Mutating an antibody Fv against a Rhizobiaceae DUF982 protein

The target was a DUF982 domain-containing protein from Rhizobiaceae.

Target sequence (residues cited without a prefix): MLAEVYFSVPMIVSFPNGLTRTFESLHDTLDFLENEWPLRHGERYQRACRKCRAALCKQTPVAVAREAFIAACLEAGLPVEAMPPAWHRSGTSSPPRMSA

Starting Fv (heavy chain H: and light chain L:, each numbered sequentially): VH: QITLKESGPTLVKPTQTLTLTCTVSGFSLTSSSVNWIRQPPGKALEWLGVIALEGYTWYNAAFMSRLTITKDNSKNQVVLTMNNMDPVDTATYYCARDNGKSSFVLFAYWGQGTLVTVSS VL: DIQMTQSPSSLSASVGDRVTITCKASQDIDKYLAWYQQKPGKAPKLLIYDATSRLTGVPDRFSGSGYGTDFTFTISSLQPEDIATYFCQQLYKLPVTFGQGTKLEIK

Predicted structure:
């Protein structure tokens, strides 16, 4: 329906037993919320769903949807790491040293 | 018709690894999650964990260090593996599915259960 | 983890009696409570969710009420087939947790 909407800063979510998933877009994030989330009535979960849908329809900023998803993960006890695109892709944990 | 059925060994020795298989019918594992729950004799049910549509798992922290849930969508099988079994782990083990309308952890469909006894 | 405490642990009543079972949560769980029936040797059967909502096909003699921490399950007129253990489940926070159950017998 709509073009894929990407975050400027991907989110990395950690799951039990070492699994991780990187969320790069609103579509990917909403799909995960709708299909993989076990408790569908938490306040922060519901807000994340609403904000992601609204952002896909250009009714709210992408950054608001991103923040809402992070809050839902924290409510569920899932650690979230947010990283700048360049140095996170290089695999380093150093502070941003963008040479662009 | 939605069905779930647990299978596997009924007797396990302390320290051994338990492997149970839940075989499902009447729905696809790509469209529904499956939970594992156990009930020690005469005690409350305990939720162990859930495996969701794309294979991400959510575990009860009390069991997380020794619990693995996996699935094979083409075989309609969900597998529970629990390491280092102890007599306190003696229980009836169930697999269960939600009603499709709310949280994955509202258990509308249950297998018949299988009693696993852990003893020397 | 949220603890769910049921009262009483067992109950004996006559056919036609009104039966009441309570479930108390260790913290506020809003309406996110379910009730199950478990007959001897069988898997649990879901009866009520969201504290008050009966599943389709569940007799109207079964009802639930409550909000927050204090919840009640009622059988308005006990029938012989209602011999079972009844228990609650909170669905507010992972891990979801269950009450220890109330064993119901008919005299």
């Amino acid at each position: 329906m709509l073009a894929e909407v990407y975050f400027s800063v991907p989110m990395i979510v950690s799951f039990p037993n070492g699994l991780t998933r990187t969320f790069e877009s609103l579509h990917d994030t909403l799909d995960f919320l709708e299909n993989e989330w076990p408790l569908r009535h938490g306040e922060r979960y519901q807000r994340a769903c609403r904000k992601c849908r609204a952002a896909l329809c250009k009714q709210t900023p992408v950054a608001v949807a991103r923040e809402a998803f992070i809050a839902a993960c924290l409510e569920a006890g899932l650690p979230v790491e947010a990283m700048p695109p360049a140095w996170h892709r290089s695999g380093t944990s150093s502070p941003p040293r963008m040479s662009a | 018709q939605i069905t779930l059925k647990e299978s596997g060994p009924t007797l396990v020795k302390p320290t051994q690894t338990l492997t149970l298989t839940c075989t499902v019918s009447g729905f696809s594992l790509t469209s529904s999650s499956v939970n594992w729950i156990r009930q020690p004799p005469g005690k409350a049910l305990e939720w162990l964990g859930v495996i969701a549509l794309e294979g991400y798992t959510w575990y009860n922290a009390a069991f997380m260090s020794r619990l693995t849930i996996t699935k094979d969508n083409s075989k309609n099988q969900v597998v529970l593996t629990m390491n280092n079994m102890d007599p306190v782990d003696t229980a009836t083990y169930y697999c269960a599915r939600d009603n499709g309308k709310s949280s994955f952890v509202l258990f509308a469909y249950w297998g018949q259960g299988t009693l696993v006894t852990v003893s020397s | 983890d949220i603890q769910m405490t049921q009262s009483p642990s067992s109950l004996s009543a006559s056919v036609g009696d009104r039966v009441t079972i309570t479930c108390k949560a260790s913290q506020d769980i809003d309406k996110y409570l379910a009730w199950y029936q478990q007959k001897p040797g069988k898997a649990p059967k879901l009866l009520i969710y969201d504290a008050t909502s009966r599943l389709t096909g569940v007799p109207d003699r079964f009802s639930g009420s409550g909000y927050g921490t204090d919840f009640t399950f009622t059988i308005s007129s006990l029938q012989p087939e209602d011999i079972a253990t009844y228990f609650c489940q909170q669905l507010y926070k992972l891990p979801v947790t269950f009450g220890q159950g109330t064993k119901l017998e008919i005299k």

All structures and mutational effects described here came from computation, and none was measured in an experiment.

1. H:L53H/H:W58Q/H:F104A gave a poorer predicted binder than the starting Fv, which remained the parent sequence. In CDR-H2, H:W58 had lain against target F15, F32, W37, P38 and L78; glutamine reached only the last two. In CDR-H3, H:A104 kept a backbone hydrogen bond to P38 but lost the ring's contacts with E36, W37 and R40. H:H53 merely traded packing on N35 for E36, so the two missing aromatics were the likelier cause.

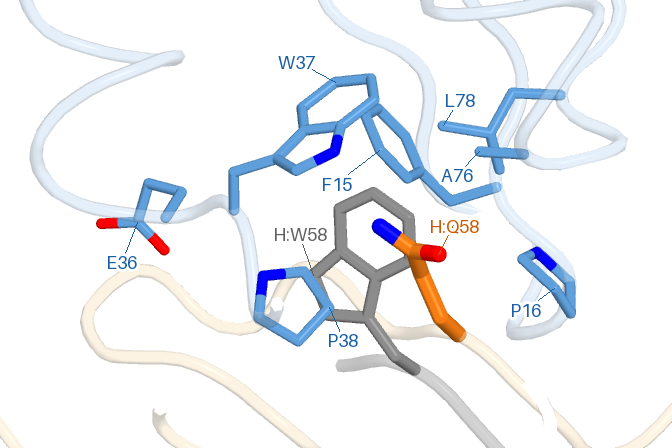
H:W58Q, with the old side chain in gray, the new one in orange and target residues including F15, W37, P38 and L78 in blue. Here and below, any dashes link polar atoms that lie close in one sampled model; the text counts only contacts that most of the models share.

2. With H:A52G/H:L53I/H:E54D, predicted binding was essentially unchanged, and the parent sequence was kept. This stretch of CDR-H2 loosened its contact with target N35 and E36, and the shorter aspartate lost the salt bridge to R21. The contacts did not explain why these losses were tolerated.

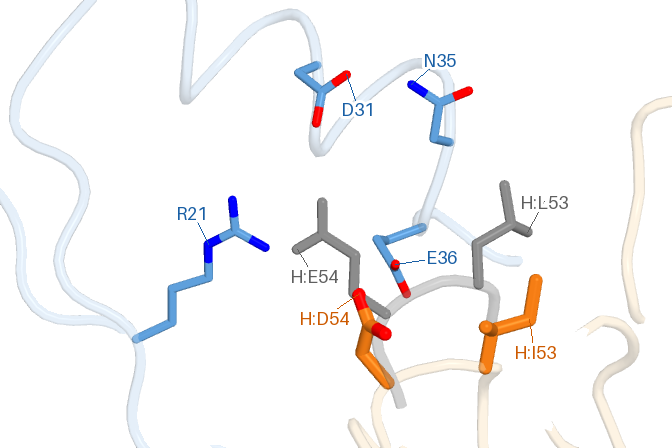
H:E54D and H:L53I beside target R21, D31, N35 and E36.

3. H:Y59R/H:K101R/H:F104P improved the modelled interface greatly and became the parent sequence. H:R59 retained target P16 but let go of N17, and H:R101, like the lysine, made no lasting contact. H:P104 still touched P38 and R40 but, lacking an amide hydrogen, gave up the backbone bond to P38. The gains lay elsewhere: H:V50 met P38, H:W58 met E36 and H:T68 met N17. The loops may have settled more favorably, though no single mutation could be credited.

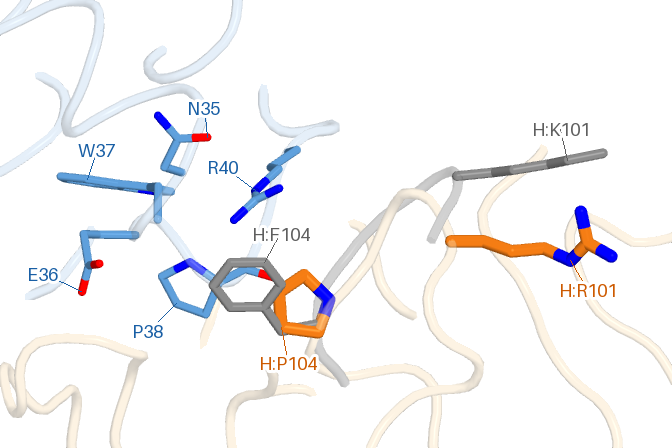
H:F104P and H:K101R with target E36, W37, P38 and R40.

4. H:E54G/H:R59Y/L:Y92N sharply reduced predicted binding. Glycine preserved the backbone bond to target E36 but removed the R21 salt bridge, H:Y59 touched N17 instead of P16, and L:N92 in CDR-L3 stayed peripheral. H:G55 and H:T57 also lost their hydrogen bonds to N17, suggesting a disturbance that spread along CDR-H2.

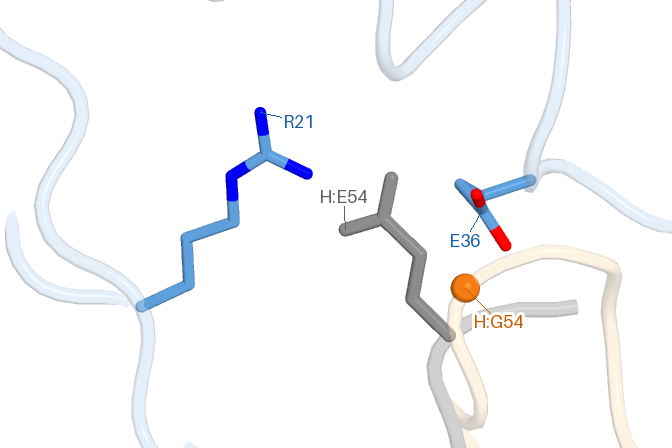
H:E54G near target R21 and E36.

5. The mutant H:A52L/H:R59Y was a much poorer predicted binder. Leucine rested against target E36 as alanine had, and H:Y59 again favored N17. However, the Fv shifted on the target, breaking the salt bridge from H:E54 to R21 and the bond from H:G55 to N17. There may have been too little room for leucine.

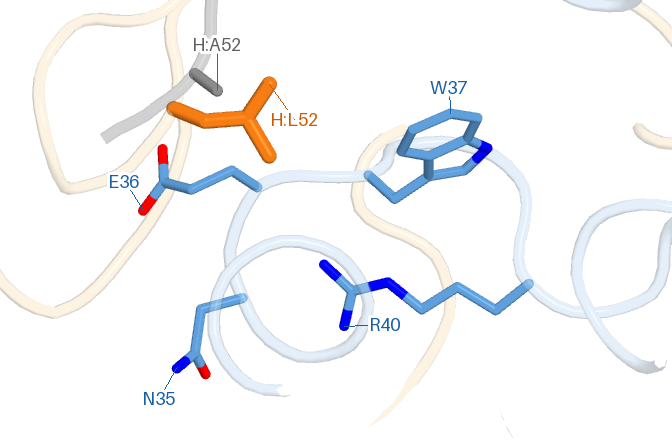
H:A52L with target N35, E36, W37 and R40.

6. With H:A52L/H:S102K/L:Y92N, the modelled interface deteriorated badly. L:N92 gained a backbone hydrogen bond to target H41, while H:K102 only grazed R40. H:L52 still met E36, but H:W58 exchanged its packing there for a hydrogen bond, and H:T57 lost its bond to N17. Crowding by the leucine was again plausible.

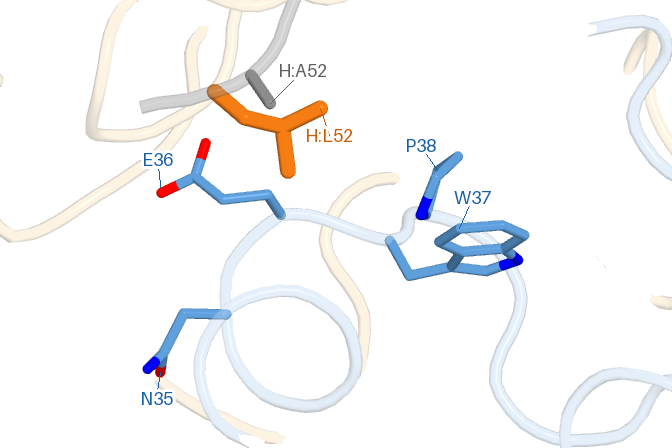
H:A52L beside target N35, E36, W37 and P38.

7. H:E54G/H:T57A/H:R59Y reduced predicted binding. Alanine lacked the hydroxyl with which H:T57 had bonded to the backbone of target N17, glycine could not pair with R21, and H:Y59 made no stable contact. The binding orientation shifted, probably because CDR-H2 had lost several attachments at once.

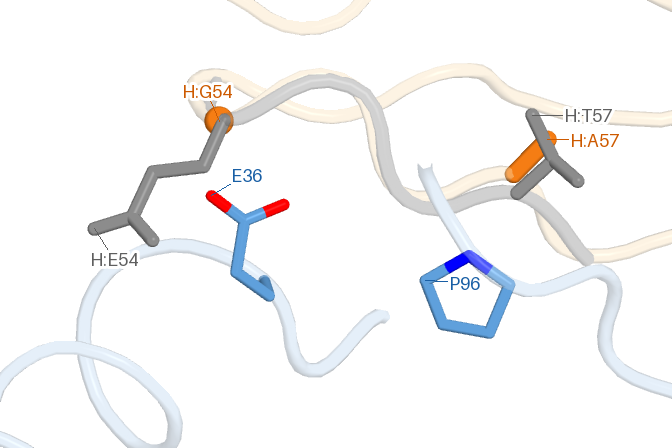
H:E54G and H:T57A with target E36 and P96, the old binder superimposed on the new pose.

8. H:Y56A/L:L91F/L:L94I made a far poorer predicted binder. H:Y56 had covered target F15, L19, R21 and F32, L:L94 had leaned on L39, and L:L91 had brushed L39 and H41. The mutant could not be placed reliably, so its contacts were unknown. Stripping an aromatic ring from a largely hydrophobic patch was a likely cause, although the light-chain mutations may have contributed.

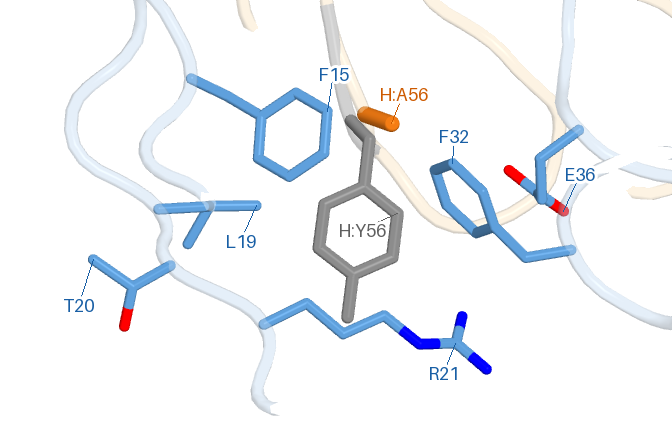
H:Y56A overlaid on the earlier pose, with target F15, L19, R21 and F32.

9. After H:A52V/H:G55L/H:R59S/H:S102T, the modelled interface deteriorated. The first three positions kept their respective contacts with target E36, N17 and P16, and H:T102 lost only glancing ones. Nearby, however, H:Y56 came off F32 and H:W58 off F15. Added bulk in CDR-H2 may have unseated the two rings.

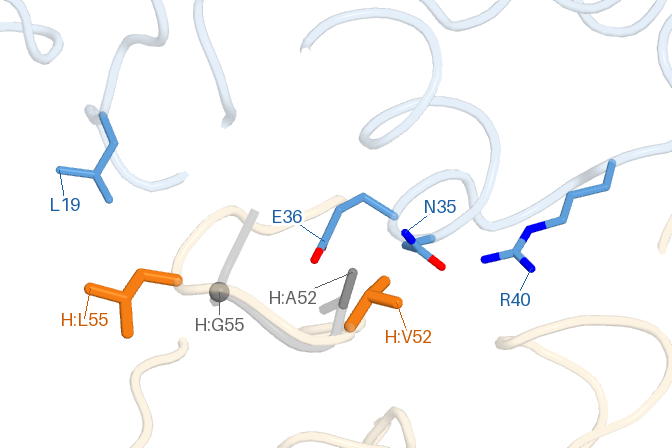
H:G55L and H:A52V with target L19, N35, E36 and R40.

10. For H:E54F/H:R59Y/H:R101K/H:S103N, predicted binding was greatly reduced. Phenylalanine lay against target N35 and E36 but could not replace the R21 salt bridge, and backbone bonds from H:L53 to E36 and H:G55 to N17 disappeared. H:N103 lost the serine's contact with H41, while H:K101 stayed clear of the target. The lost polar contacts apparently outweighed the added packing, including that of H:Y59 on N17.

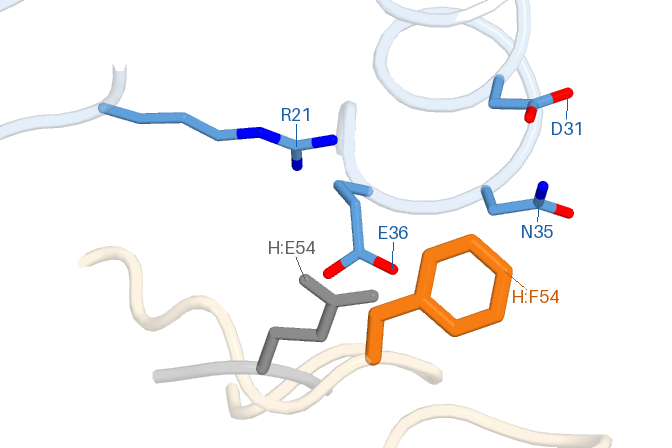
H:E54F among target R21, D31, N35 and E36.

11. H:A52L/H:T57A was a much poorer predicted binder. No trustworthy model of the complex emerged. Judging from the parent's contacts, the mutant probably combined crowding at target E36 with loss of the threonine's hold on N17.

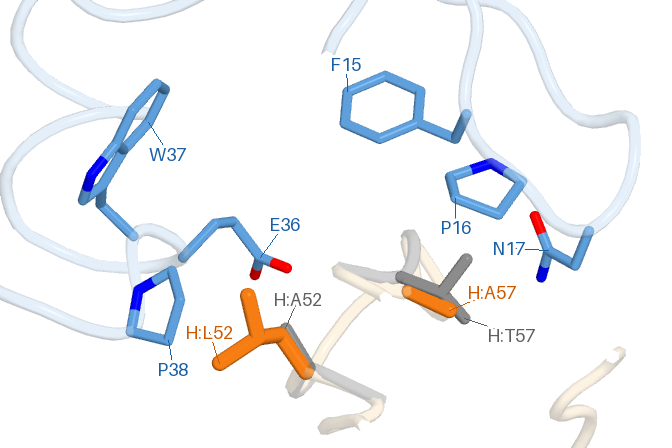
H:T57A and H:A52L overlaid on the earlier pose, with target P16, N17, E36 and W37.

12. H:L53M/H:Y56P/H:T57I/L:Y92F caused the modelled interface to deteriorate severely. H:M53 added packing on target N35 and E36, and L:F92 engaged H41. Against that, H:P56 no longer reached R21, and H:I57 touched P16 and N17 without the hydrogen bond. Proline may also have strained the loop.

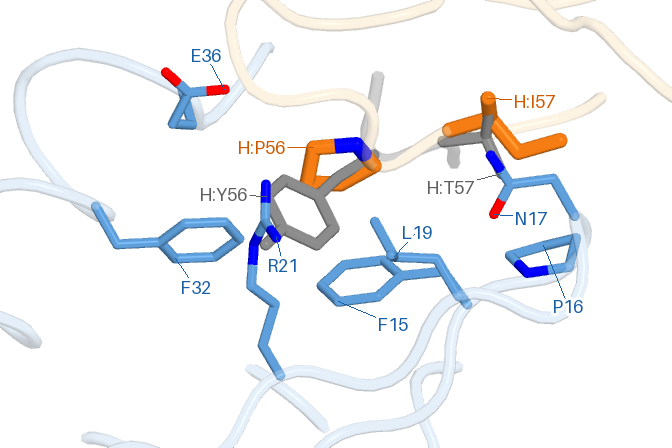
H:Y56P and H:T57I facing target F15, P16, N17, L19, R21 and F32.

13. With H:L53I/H:T57V/H:P104S, predicted binding was reduced. H:I53 kept its backbone bond to target E36, and H:S104 restored one to P38 while losing proline's packing on P38 and R40. Valine, nearly the shape of threonine, touched N17 but could not bond through its side chain. This suggested that the H:T57 hydroxyl mattered, though the loss of proline could also have been responsible.

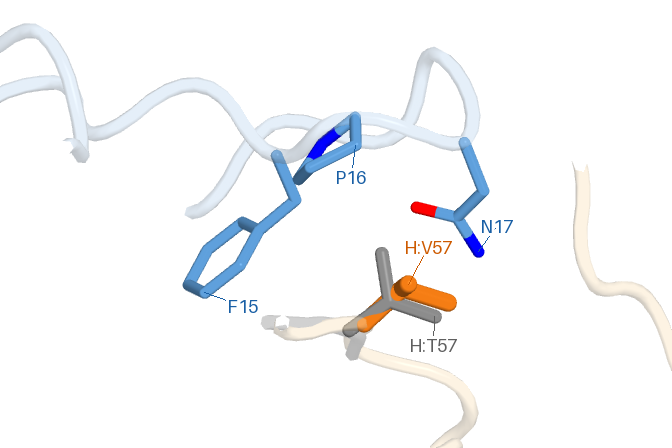
H:T57V beside target F15, P16 and N17.

14. H:E54G/L:L91D reduced predicted binding steeply. L:D91 gained a backbone hydrogen bond to target H41, but the R21 salt bridge went, as did the bonds from H:L53 to E36 and H:G55 to N17. New contacts between H:Y56 and E36 seemed insufficient to offset this rearrangement of CDR-H2.

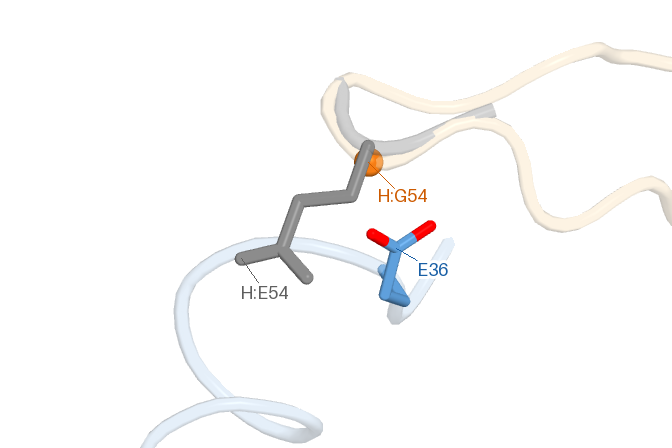
H:E54G and target E36, with the old binder superimposed on the new pose.

15. H:S102K/L:L91D produced a better predicted binder and became the parent sequence. Neither new side chain did much directly: H:K102 lost the serine's faint contacts, and L:D91 skimmed target L39 and H41 as leucine had. H:P104 left P38, while H:R101 settled against N35 and R40, despite sharing the latter's positive charge. The benefit may have come from repositioning CDR-H3.

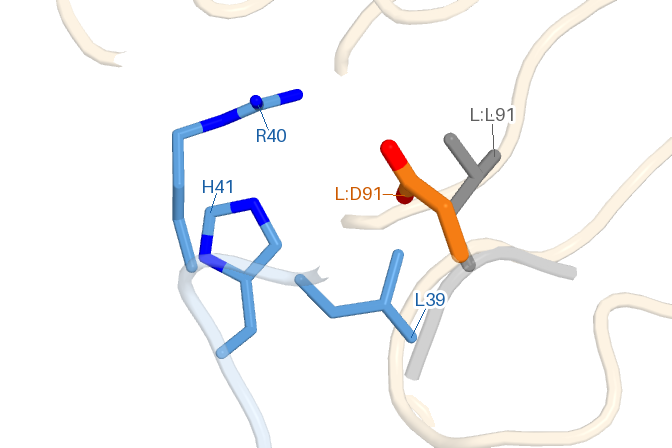
L:L91D near target L39, R40 and H41.

16. With H:E54G/H:R59Y/L:Y32G/L:Y92N, the modelled interface improved, and all four mutations were kept. Removing the CDR-L1 tyrosine cost its packing on target H41, but L:D50 and L:D91 now hydrogen-bonded to that histidine, while L:N92 lay against it and bonded to the G42 backbone. H:Y59 retained P16. H:G54 gave up the R21 salt bridge but removed a negative charge beside E36, and H:R101 moved away from R40. Three of these mutations had fared badly together in mutant 4, so the difference lay in L:Y32G, the inherited H:S102K/L:L91D, or both. Plausibly, removing the ring let the aspartates reach H41.

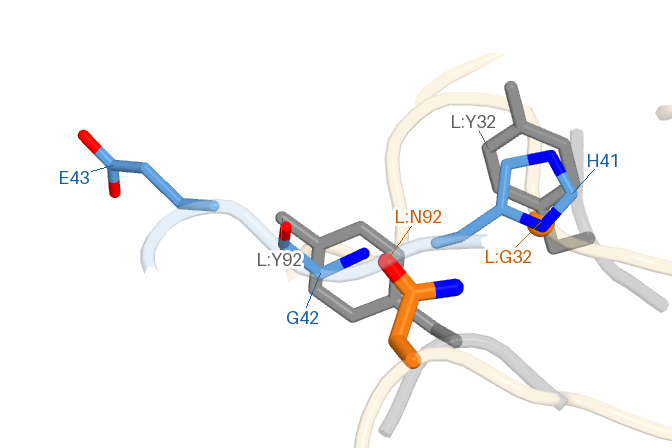
L:Y92N and L:Y32G with target H41, G42 and E43.

Mutant 16 was the best design overall, a far better predicted binder than the starting Fv, with a confidently modelled interface. It carried H:E54G/H:K101R/H:S102K/H:F104P/L:Y32G/L:L91D/L:Y92N, with H:Y59 restored.

Final sequence: VH: QITLKESGPTLVKPTQTLTLTCTVSGFSLTSSSVNWIRQPPGKALEWLGVIALGGYTWYNAAFMSRLTITKDNSKNQVVLTMNNMDPVDTATYYCARDNGRKSPVLFAYWGQGTLVTVSS VL: DIQMTQSPSSLSASVGDRVTITCKASQDIDKGLAWYQQKPGKAPKLLIYDATSRLTGVPDRFSGSGYGTDFTFTISSLQPEDIATYFCQQDNKLPVTFGQGTKLEIK

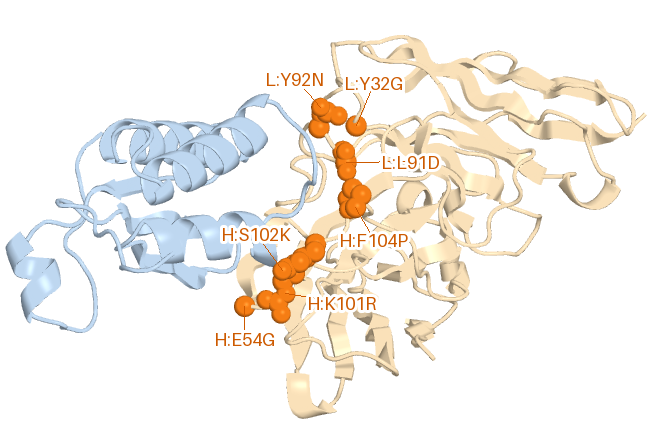
The final complex, with the target in pale blue, the binder in pale orange and side chains that differ from the start as orange spheres.

Against this target, the predictions favored large aromatics at H:Y56 and H:W58, covering the hydrophobic surface formed by target F15, L19, F32, W37, P38 and L78. Around them, they favored a small residue at H:52 beside E36, glycine at H:55, and threonine at H:57 to bond with the N17 backbone. The best design also offered polar partners to the adjoining target residues: H:R101 bonded to N35, H:D98 formed a salt bridge with R40, and L:D50, L:D91 and L:N92 engaged H41, while L:L94 supplied hydrophobic contact with P38 and L39.

The changes to avoid were adding bulk at H:52, removing either of those two aromatics, and removing the H:T57 hydroxyl. Every mutant that did so had reduced predicted binding, although none of these mutations was tested alone. The R21 salt bridge and arginine at H:59 were dispensable in a suitable background, so substitutions there were best judged together with the residues surrounding target H41.